Substitutions in a nanobody designed against a DUF2158 domain-containing protein

The target was a DUF2158 domain-containing protein from Burkholderiales.

Target sequence: MSQSARITGPVVYREGDGPNITIPEGPIEFQESEFDVTLSWSEGDTRGVTAIPLSDFHRYLAARAIQVEGQPS

Starting nanobody, numbered sequentially along the chain: QVQLQESGGGLVQAGGSLRLSCAVSGSTSPPLSVGWYRQAPGKQREFVASIDSDGGTNYRDSVKGRFTISRDNAKNTVYLQMNSLKPEDTAVYYCNALWLMPSSSTLVDSYWGQGTQVTVSS

The two are predicted to dock like this:
């Protein structure tokens, strides 16, 4: 079951050997799996989707770049 | 239970320095992250700096090179050293601490202090 959060600071991911891509600030959904967190967000008519390690998700929480729904900024 | 107590605010002339302290009490485990936010009258609260449990730090661009966040684990206290202060830095400064919730790998508990006023005169 997915949960809501917000991007409030720099969060990046890579697809393959490509450049780092910054997830836009604003609302996202996330869903925890055993070792990863899948993030999804809207960009106009499309959706971005990526999976990051749980340890990276914790690092973004600590940095205040990701804020889970209802959390102060 | 958890309490955050800010101190060190005051009135200082532009170019001066202040050191803010955030003492954390009422918890048996270290926080995931401690951060500083500020709010000037009529503006939204904004992020200033944070320090995580591994010592990683993050800063708002406008304070980089002037402000330094640090931690003293023995005193359970986080500091914000503010140098080269500008009138634009005038605000109430708030400490915020995050913990991972028990039995969760993605949810956090968040706690705020009461704030300390910093006023920078020109």
């Amino acid at each position: 079951m997915s949960q809501s959060a917000r991007i409030t600071g720099p969060v990046v991911y890579r697809e393959g050997d490509g450049p780092n891509i910054t997830i836009p600030e604003g609302p996202i959904e996330f869903q925890e799996s055993e070792f990863d967190v899948t993030l999804s967000w809207s960009e106009g008519d499309t959706r971005g989707v990526t999976a990051i390690p749980l340890s990276d998700f914790h690092r973004y929480l600590a940095a205040r770049a990701i804020q889970v729904e209802g959390q102060p900024s | 239970q958890v309490q955050l107590q800010e101190s060190g605010g005051g009135l200082v002339q532009a170019g001066g320095s202040l050191r803010l302290s955030c003492a954390v009490s009422g918890s048996t485990s270290p926080p995931l992250s401690v951060g500083w936010y500020r709010q000037a009258p009529g503006k939204q609260r904004e992020f200033v700096a944070s320090i995580d449990s591994d010592g990683g730090t993050n800063y708002r661009d406008s304070v980089k090179g002037r402000f330094t966040i640090s931690r003293d684990n023995a005193k359970n206290t986080v500091y914000l050293q503010m140098n080269s202060l500008k009138p634009e830095d005038t605000a109430v400064y708030y400490c915020n601490a995050l913990w991972l919730m028990p039995s969760s790998s993605t949810l956090v508990d968040s706690y705020w202090g009461q704030g300390t006023q910093v006023t920078v005169s020109s």

All structures and effects described here came from computation, not experiment.

Following L100F, L107F and V108T in CDR3, the binder was predicted to bind far less tightly than the starting design, which served as the reference until a mutant improved on it. Binder L100 had rested against target H58 and binder V108 against target Q71, while binder L107 had only grazed target Q3 and V68. The mutant could not be placed reliably on the target, and the loss could not be assigned to any one substitution.

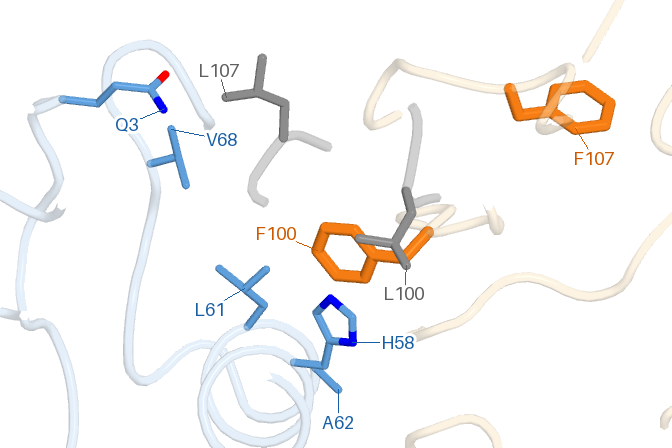
L100F and L107F overlaid on the reference pose near target Q3, H58 and V68, with old side chains in gray, new ones in orange and target residues in blue. In every panel, a dashed line is a polar contact in that particular model; a bond that most other predictions lack is treated as absent in the text.

With A97N and L98I in CDR3, the modelled interaction was strongly disfavoured. Both positions had faced target R64, which L98 packed against and A97 scarcely reached. No dependable binding geometry emerged, although added bulk or altered branching beside the arginine may have been responsible.

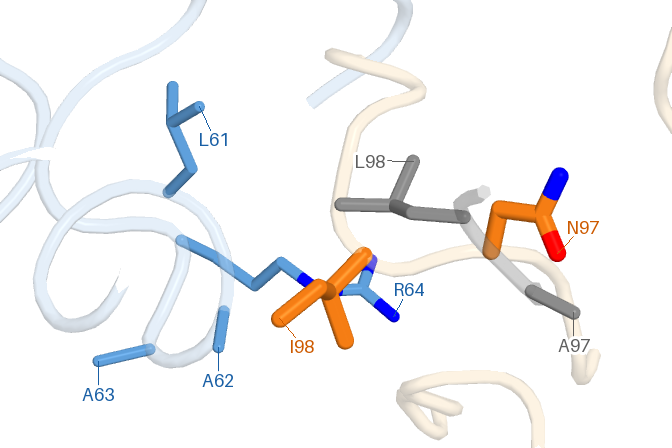
A97N and L98I overlaid on the reference pose beside target L61 to R64.

Following N58L in CDR2, the complex showed impaired predicted binding. Binder N58 had lain against A63 in a target helix. Leucine might seem a suitable partner for alanine, but the mutant's placement was uncertain, and the contacts did not explain the decline.

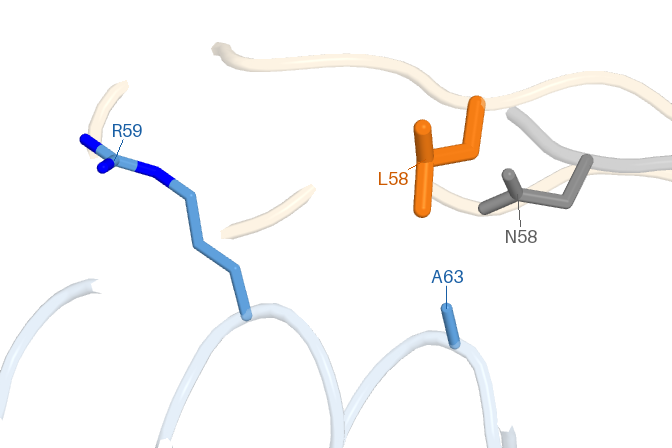
N58L with target R59 and A63.

After N58F, the binder was predicted to bind more tightly, and this mutant became the reference. Whereas asparagine had met only target A63, phenylalanine covered R59, A62 and A63, suggesting that a broad ring suited the alanine methyl groups and the arginine's aliphatic stem. Binder S50 also gained a hydrogen bond to the backbone of target A62. Binder L32 moved from target A62 to L61, and framework Y37 exchanged its hydrogen bond to target R64 for a packing contact.

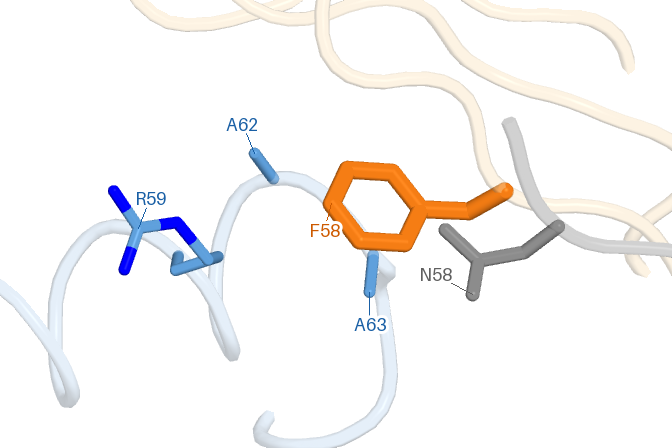
N58F with target R59, A62 and A63.

With S33I in CDR1, the interaction was predicted to be strongly disfavoured. Binder S33 had sat against target A62 and formed hydrogen bonds to its backbone and to target R64. Isoleucine is larger and lacks a hydroxyl, so it probably disrupted this close polar fit, although no reliable mutant complex was available to show this.

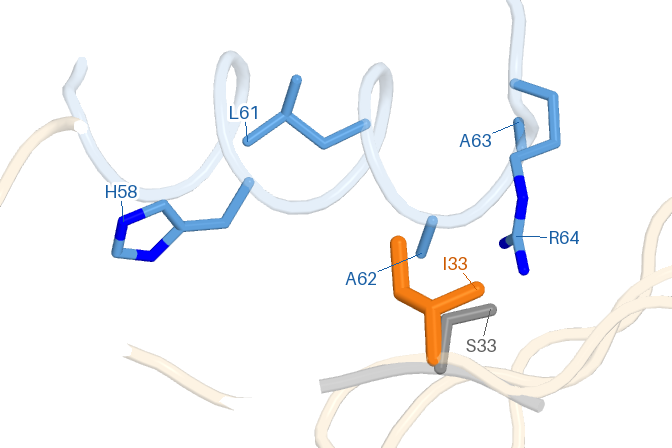
S33I overlaid on the reference pose near target A62 and R64.

Following S33Y, D52M and S105M, one in each CDR, the modelled complex showed severely impaired binding and no well-defined arrangement. Binder D52 had only brushed target A62, but binder S105 had packed against target L54 and hydrogen-bonded to target E32 and, through its own backbone, H58. Replacing two small, hydrogen-bonding serines with large residues was a plausible cause, but the effects were not separated.

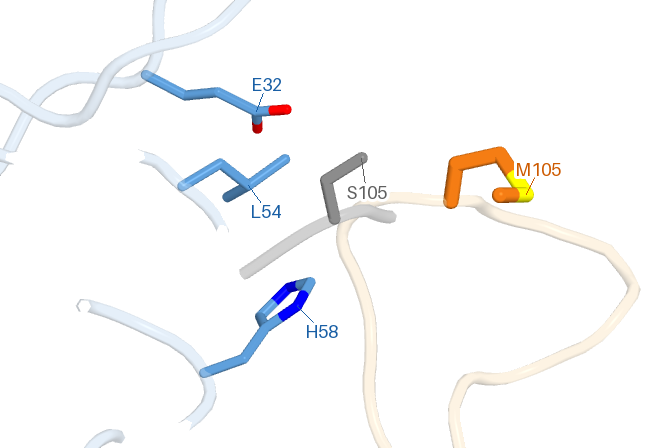
S105M overlaid on the reference pose near target E32, L54 and H58.

After D52G and G56F in CDR2 and S105N in CDR3, the binder was expected to bind more tightly, and all three were carried into the new reference. Binder position 56, previously without a persistent contact, now laid a ring against target R59, and binder D54 gained a salt bridge to the same arginine. Binder G52 remained at the margin of target A62, and N105 kept the contacts of the serine it replaced. The gain may therefore have arisen around R59, although no substitution was tested alone.

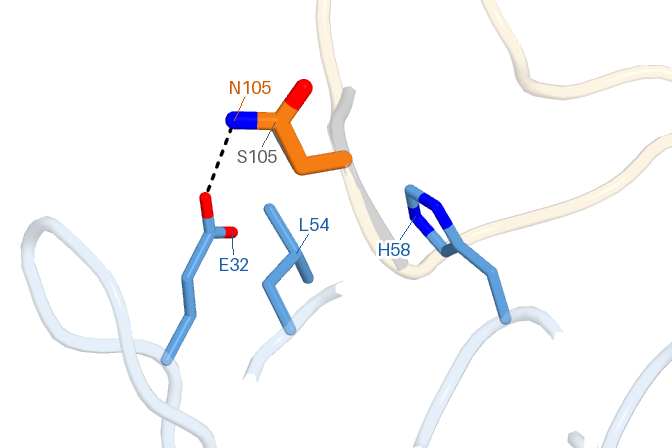
S105N with target E32, L54 and H58.

With N105S, T106V and L107R in CDR3, the computed interaction was disfavoured. Binder position 105 retained its contacts, V106 packed against target F30, E32 and F57 as threonine had, and binder R107 added a hydrogen bond to target Q3. These contacts did not account for the loss, but they illustrated that an extra hydrogen bond need not improve a design.

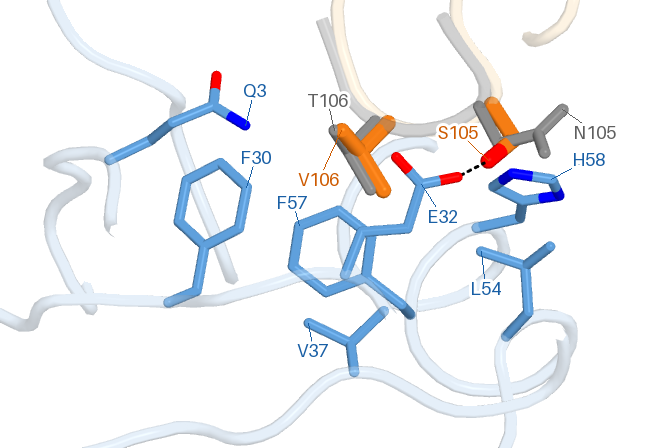
N105S and T106V with target F30, E32, L54, F57 and H58.

Following S104L in CDR3, the complex showed greatly impaired predicted binding. Neither serine nor leucine made sustained contact with the target, yet binder L32 lost its packing against target H58. The effect was presumably indirect, perhaps acting through the shape of the loop.

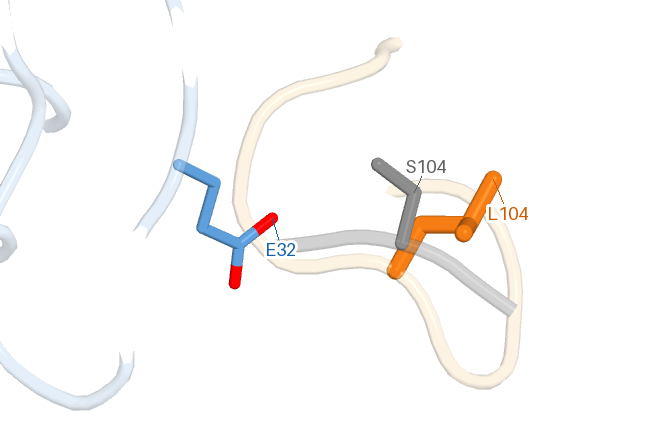
S104L with target E32.

After F58L in CDR2, the binder was predicted to bind far less tightly. Leucine reached target A63 but not R59 or A62. Binder S33 and S50 lost their hydrogen bonds to the target A62 backbone, and framework F47 lost its packing against target R64. New contacts from binder Y37 to target R64, and from binder L107 and V108 to target Q71, did not compensate. Together with N58L, this suggested that position 58 needed the breadth of the ring and not merely a hydrophobic side chain.

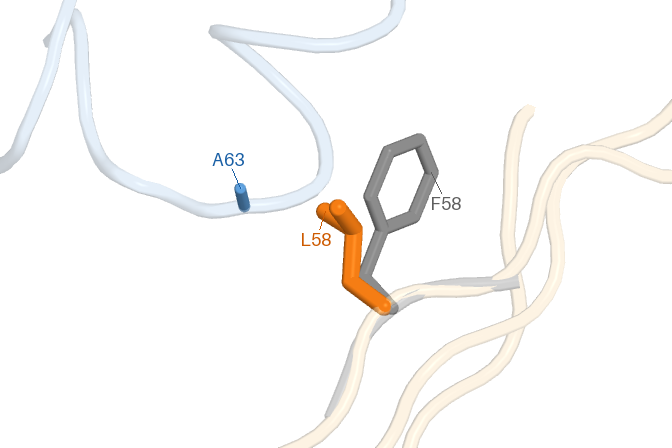
F58L near target A63, with the reference binder overlaid on the mutant pose.

With S33N in CDR1 and L107M in CDR3, the modelled interaction was strongly disfavoured, and the binder's position was unresolved. Binder L107 had been peripheral, whereas S33 had hydrogen-bonded to target A62 and R64. Even a polar replacement may have been too large at position 33, though a contribution from L107M could not be excluded.

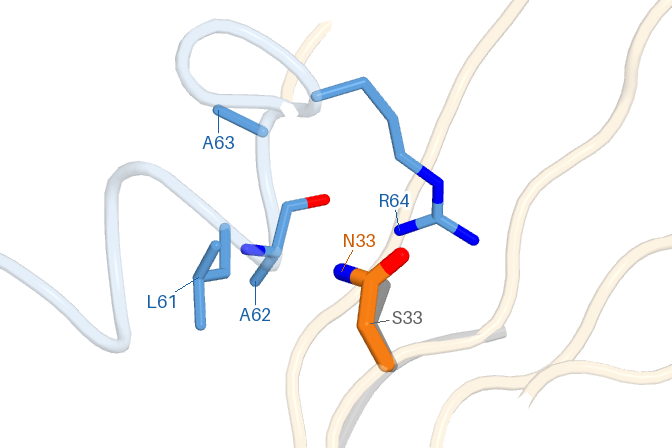
S33N overlaid on the reference pose beside target L61 to R64.

Following S33G in CDR1 and T106V in CDR3, predicted binding was severely impaired, and no trustworthy complex was obtained. Each substitution removed a hydroxyl, the first beside target A62 and R64 and the second beside target F30, E32 and F57. Because valine had earlier preserved the packing at position 106, loss of the serine was the likelier cause, suggesting that small size alone was insufficient at position 33.

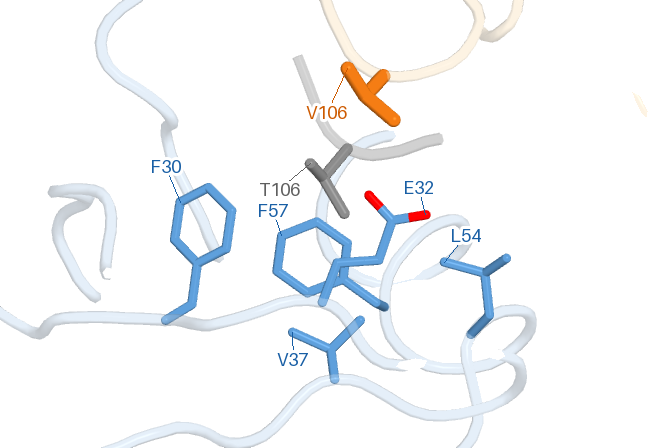
T106V overlaid on the reference pose near target F30, E32 and F57.

After V34L, S50D and N105G, one in each CDR, the binder was expected to bind far less tightly and could not be positioned with confidence. Binder V34 had hardly met target R64, while binder S50 had bonded to the target A62 backbone and binder N105 to target E32. Neither aspartate nor glycine normally offers a side-chain hydrogen-bond donor, so both bonds may have been lost.

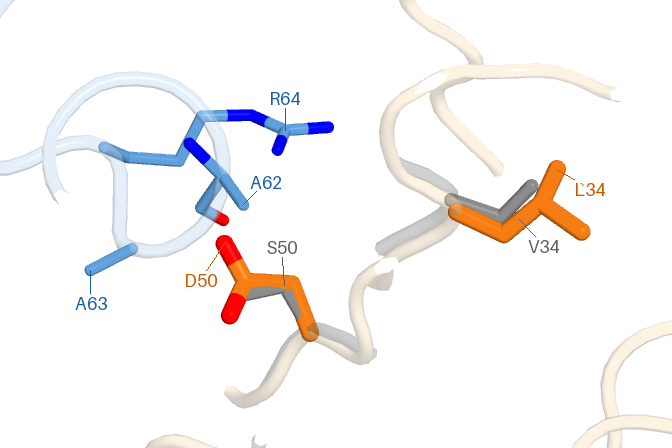
V34L and S50D overlaid on the reference pose near target A62, A63 and R64.

With L32Y in CDR1 and S104G and T106S in CDR3, the interaction was predicted to be strongly disfavoured. Binder L32 had lain against target H58 and L61, and binder T106 against target F30, E32 and F57, while S104 had no lasting partner. Crowding by tyrosine, a looser loop or loss of the threonine methyl could each have contributed, but the mutant's geometry was too uncertain to tell.

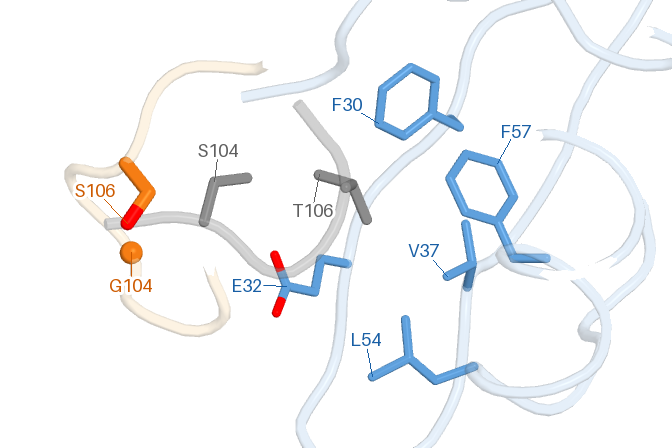
S104G and T106S overlaid on the reference pose near target F30, E32 and F57.

Following F58D in CDR2 and N105S and T106V in CDR3, the modelled complex showed greatly impaired binding. Binder positions 105 and 106 kept their contacts, but D58 only skimmed target A63 and no longer met R59 or A62. Binder S50 lost its bond to target A62 and binder L32 its contact with target H58. As with F58L, binder L107 and V108 engaged target Q71 without rescuing the design. This resemblance pointed to removal of the ring, although it was not isolated here.

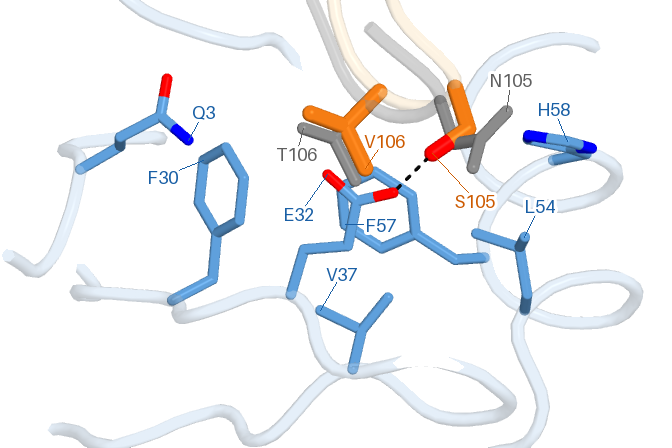
N105S and T106V with target F30, E32, L54, F57 and H58.

After L107Y and D109N in CDR3, the binder was predicted to bind more tightly, and the mutant became the reference. Leucine had made only glancing contact with target Q3, F30, V68 and E69, whereas tyrosine packed against Q3, F30, V68, G70, Q71 and P72. A large ring with a polar tip plausibly suited this mixed surface of strands and loop. Binder N109 gave up the aspartate's faint contacts with target Q71 and P72. Tyrosine thus seemed the likelier source of the gain, but the pair was only tested together.

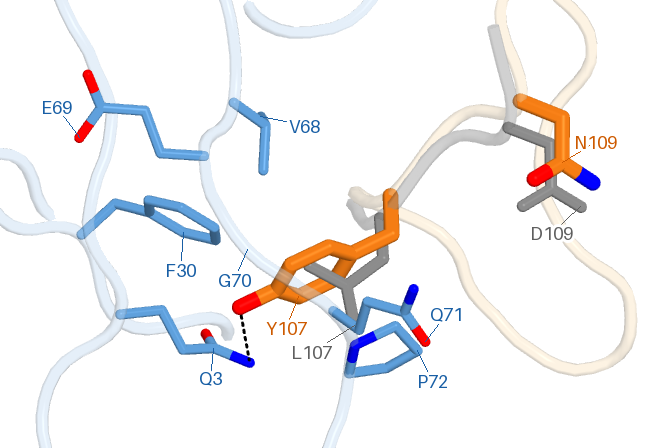
L107Y and D109N with target Q3, F30 and V68 to P72.

With P30I in CDR1 and L98M in CDR3, the computed interaction was disfavoured. Binder position 30 had no consistent target contact before or after. Methionine kept the leucine's contact with target R64 and also reached L61, and framework Y37 regained a hydrogen bond to R64. The added contacts left the decline unexplained, although losing the proline may have made CDR1 more flexible.

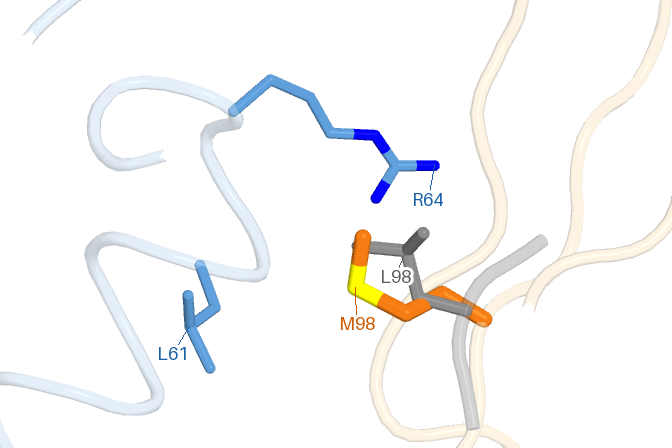
L98M with target L61 and R64.

Following G35I in CDR1 and N105G in CDR3, predicted binding was severely impaired, with no convincing placement of the binder. Binder G35 had lain at the edge of target R64, where isoleucine may have caused crowding. Glycine at position 105 removed the side chain from a residue that had engaged target E32, L54 and H58. Either change could have been responsible.

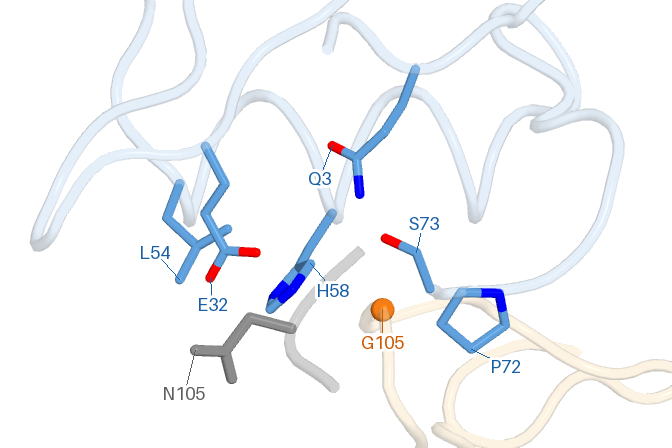
N105G overlaid on the reference pose near target E32, L54 and H58.

The best design carried D52G, G56F, N58F, S105N, L107Y and D109N. It was predicted to bind far better than the starting design, and its interface was modelled with confidence.

Final sequence: QVQLQESGGGLVQAGGSLRLSCAVSGSTSPPLSVGWYRQAPGKQREFVASIGSDGFTFYRDSVKGRFTISRDNAKNTVYLQMNSLKPEDTAVYYCNALWLMPSSNTYVNSYWGQGTQVTVSS

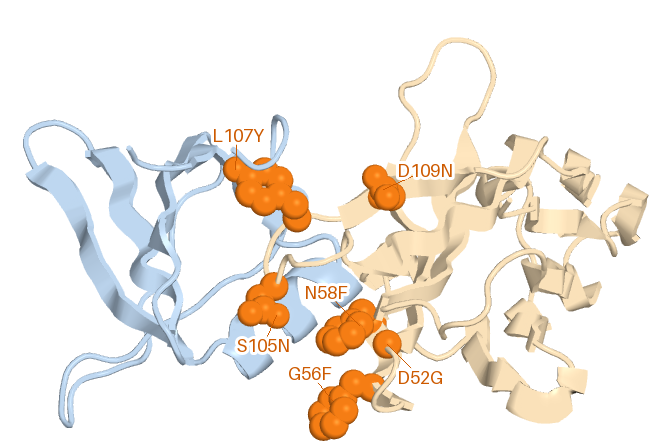
The final complex, with the target in pale blue, the binder in pale orange and side chains that differ from the start as orange spheres.

Overall, the predictions favoured aromatic side chains placed around a preserved set of small polar residues. Against the target helix, they favoured phenylalanine at binder position 58 over target A62 and A63, the only gain traced to a single substitution, and serines at binder positions 33 and 50 to bond with the A62 backbone. Target R59 was met by the ring of binder F56 and the charge of D54, and target H58 by binder L32 and L100. Target R64 was held by hydrogen bonds from binder S33 and N96 and by packing from Y37, F47 and L98. In CDR3, the favoured arrangement was a small hydrogen-bond donor at 105 for target E32, threonine at 106 against target F30 and F57, and tyrosine at 107 across target Q3, F30, V68 and G70 to P72, with binder M101 also meeting P72.

The predictions argued against replacing binder S33, removing the ring at 58 or placing leucine at 104. With less certainty, because the substitutions came in groups, they also argued against aspartate at 50, glycine or methionine at 105, replacing T106 and altering the residues around target R64. Additional contacts alone did not ensure better predicted binding.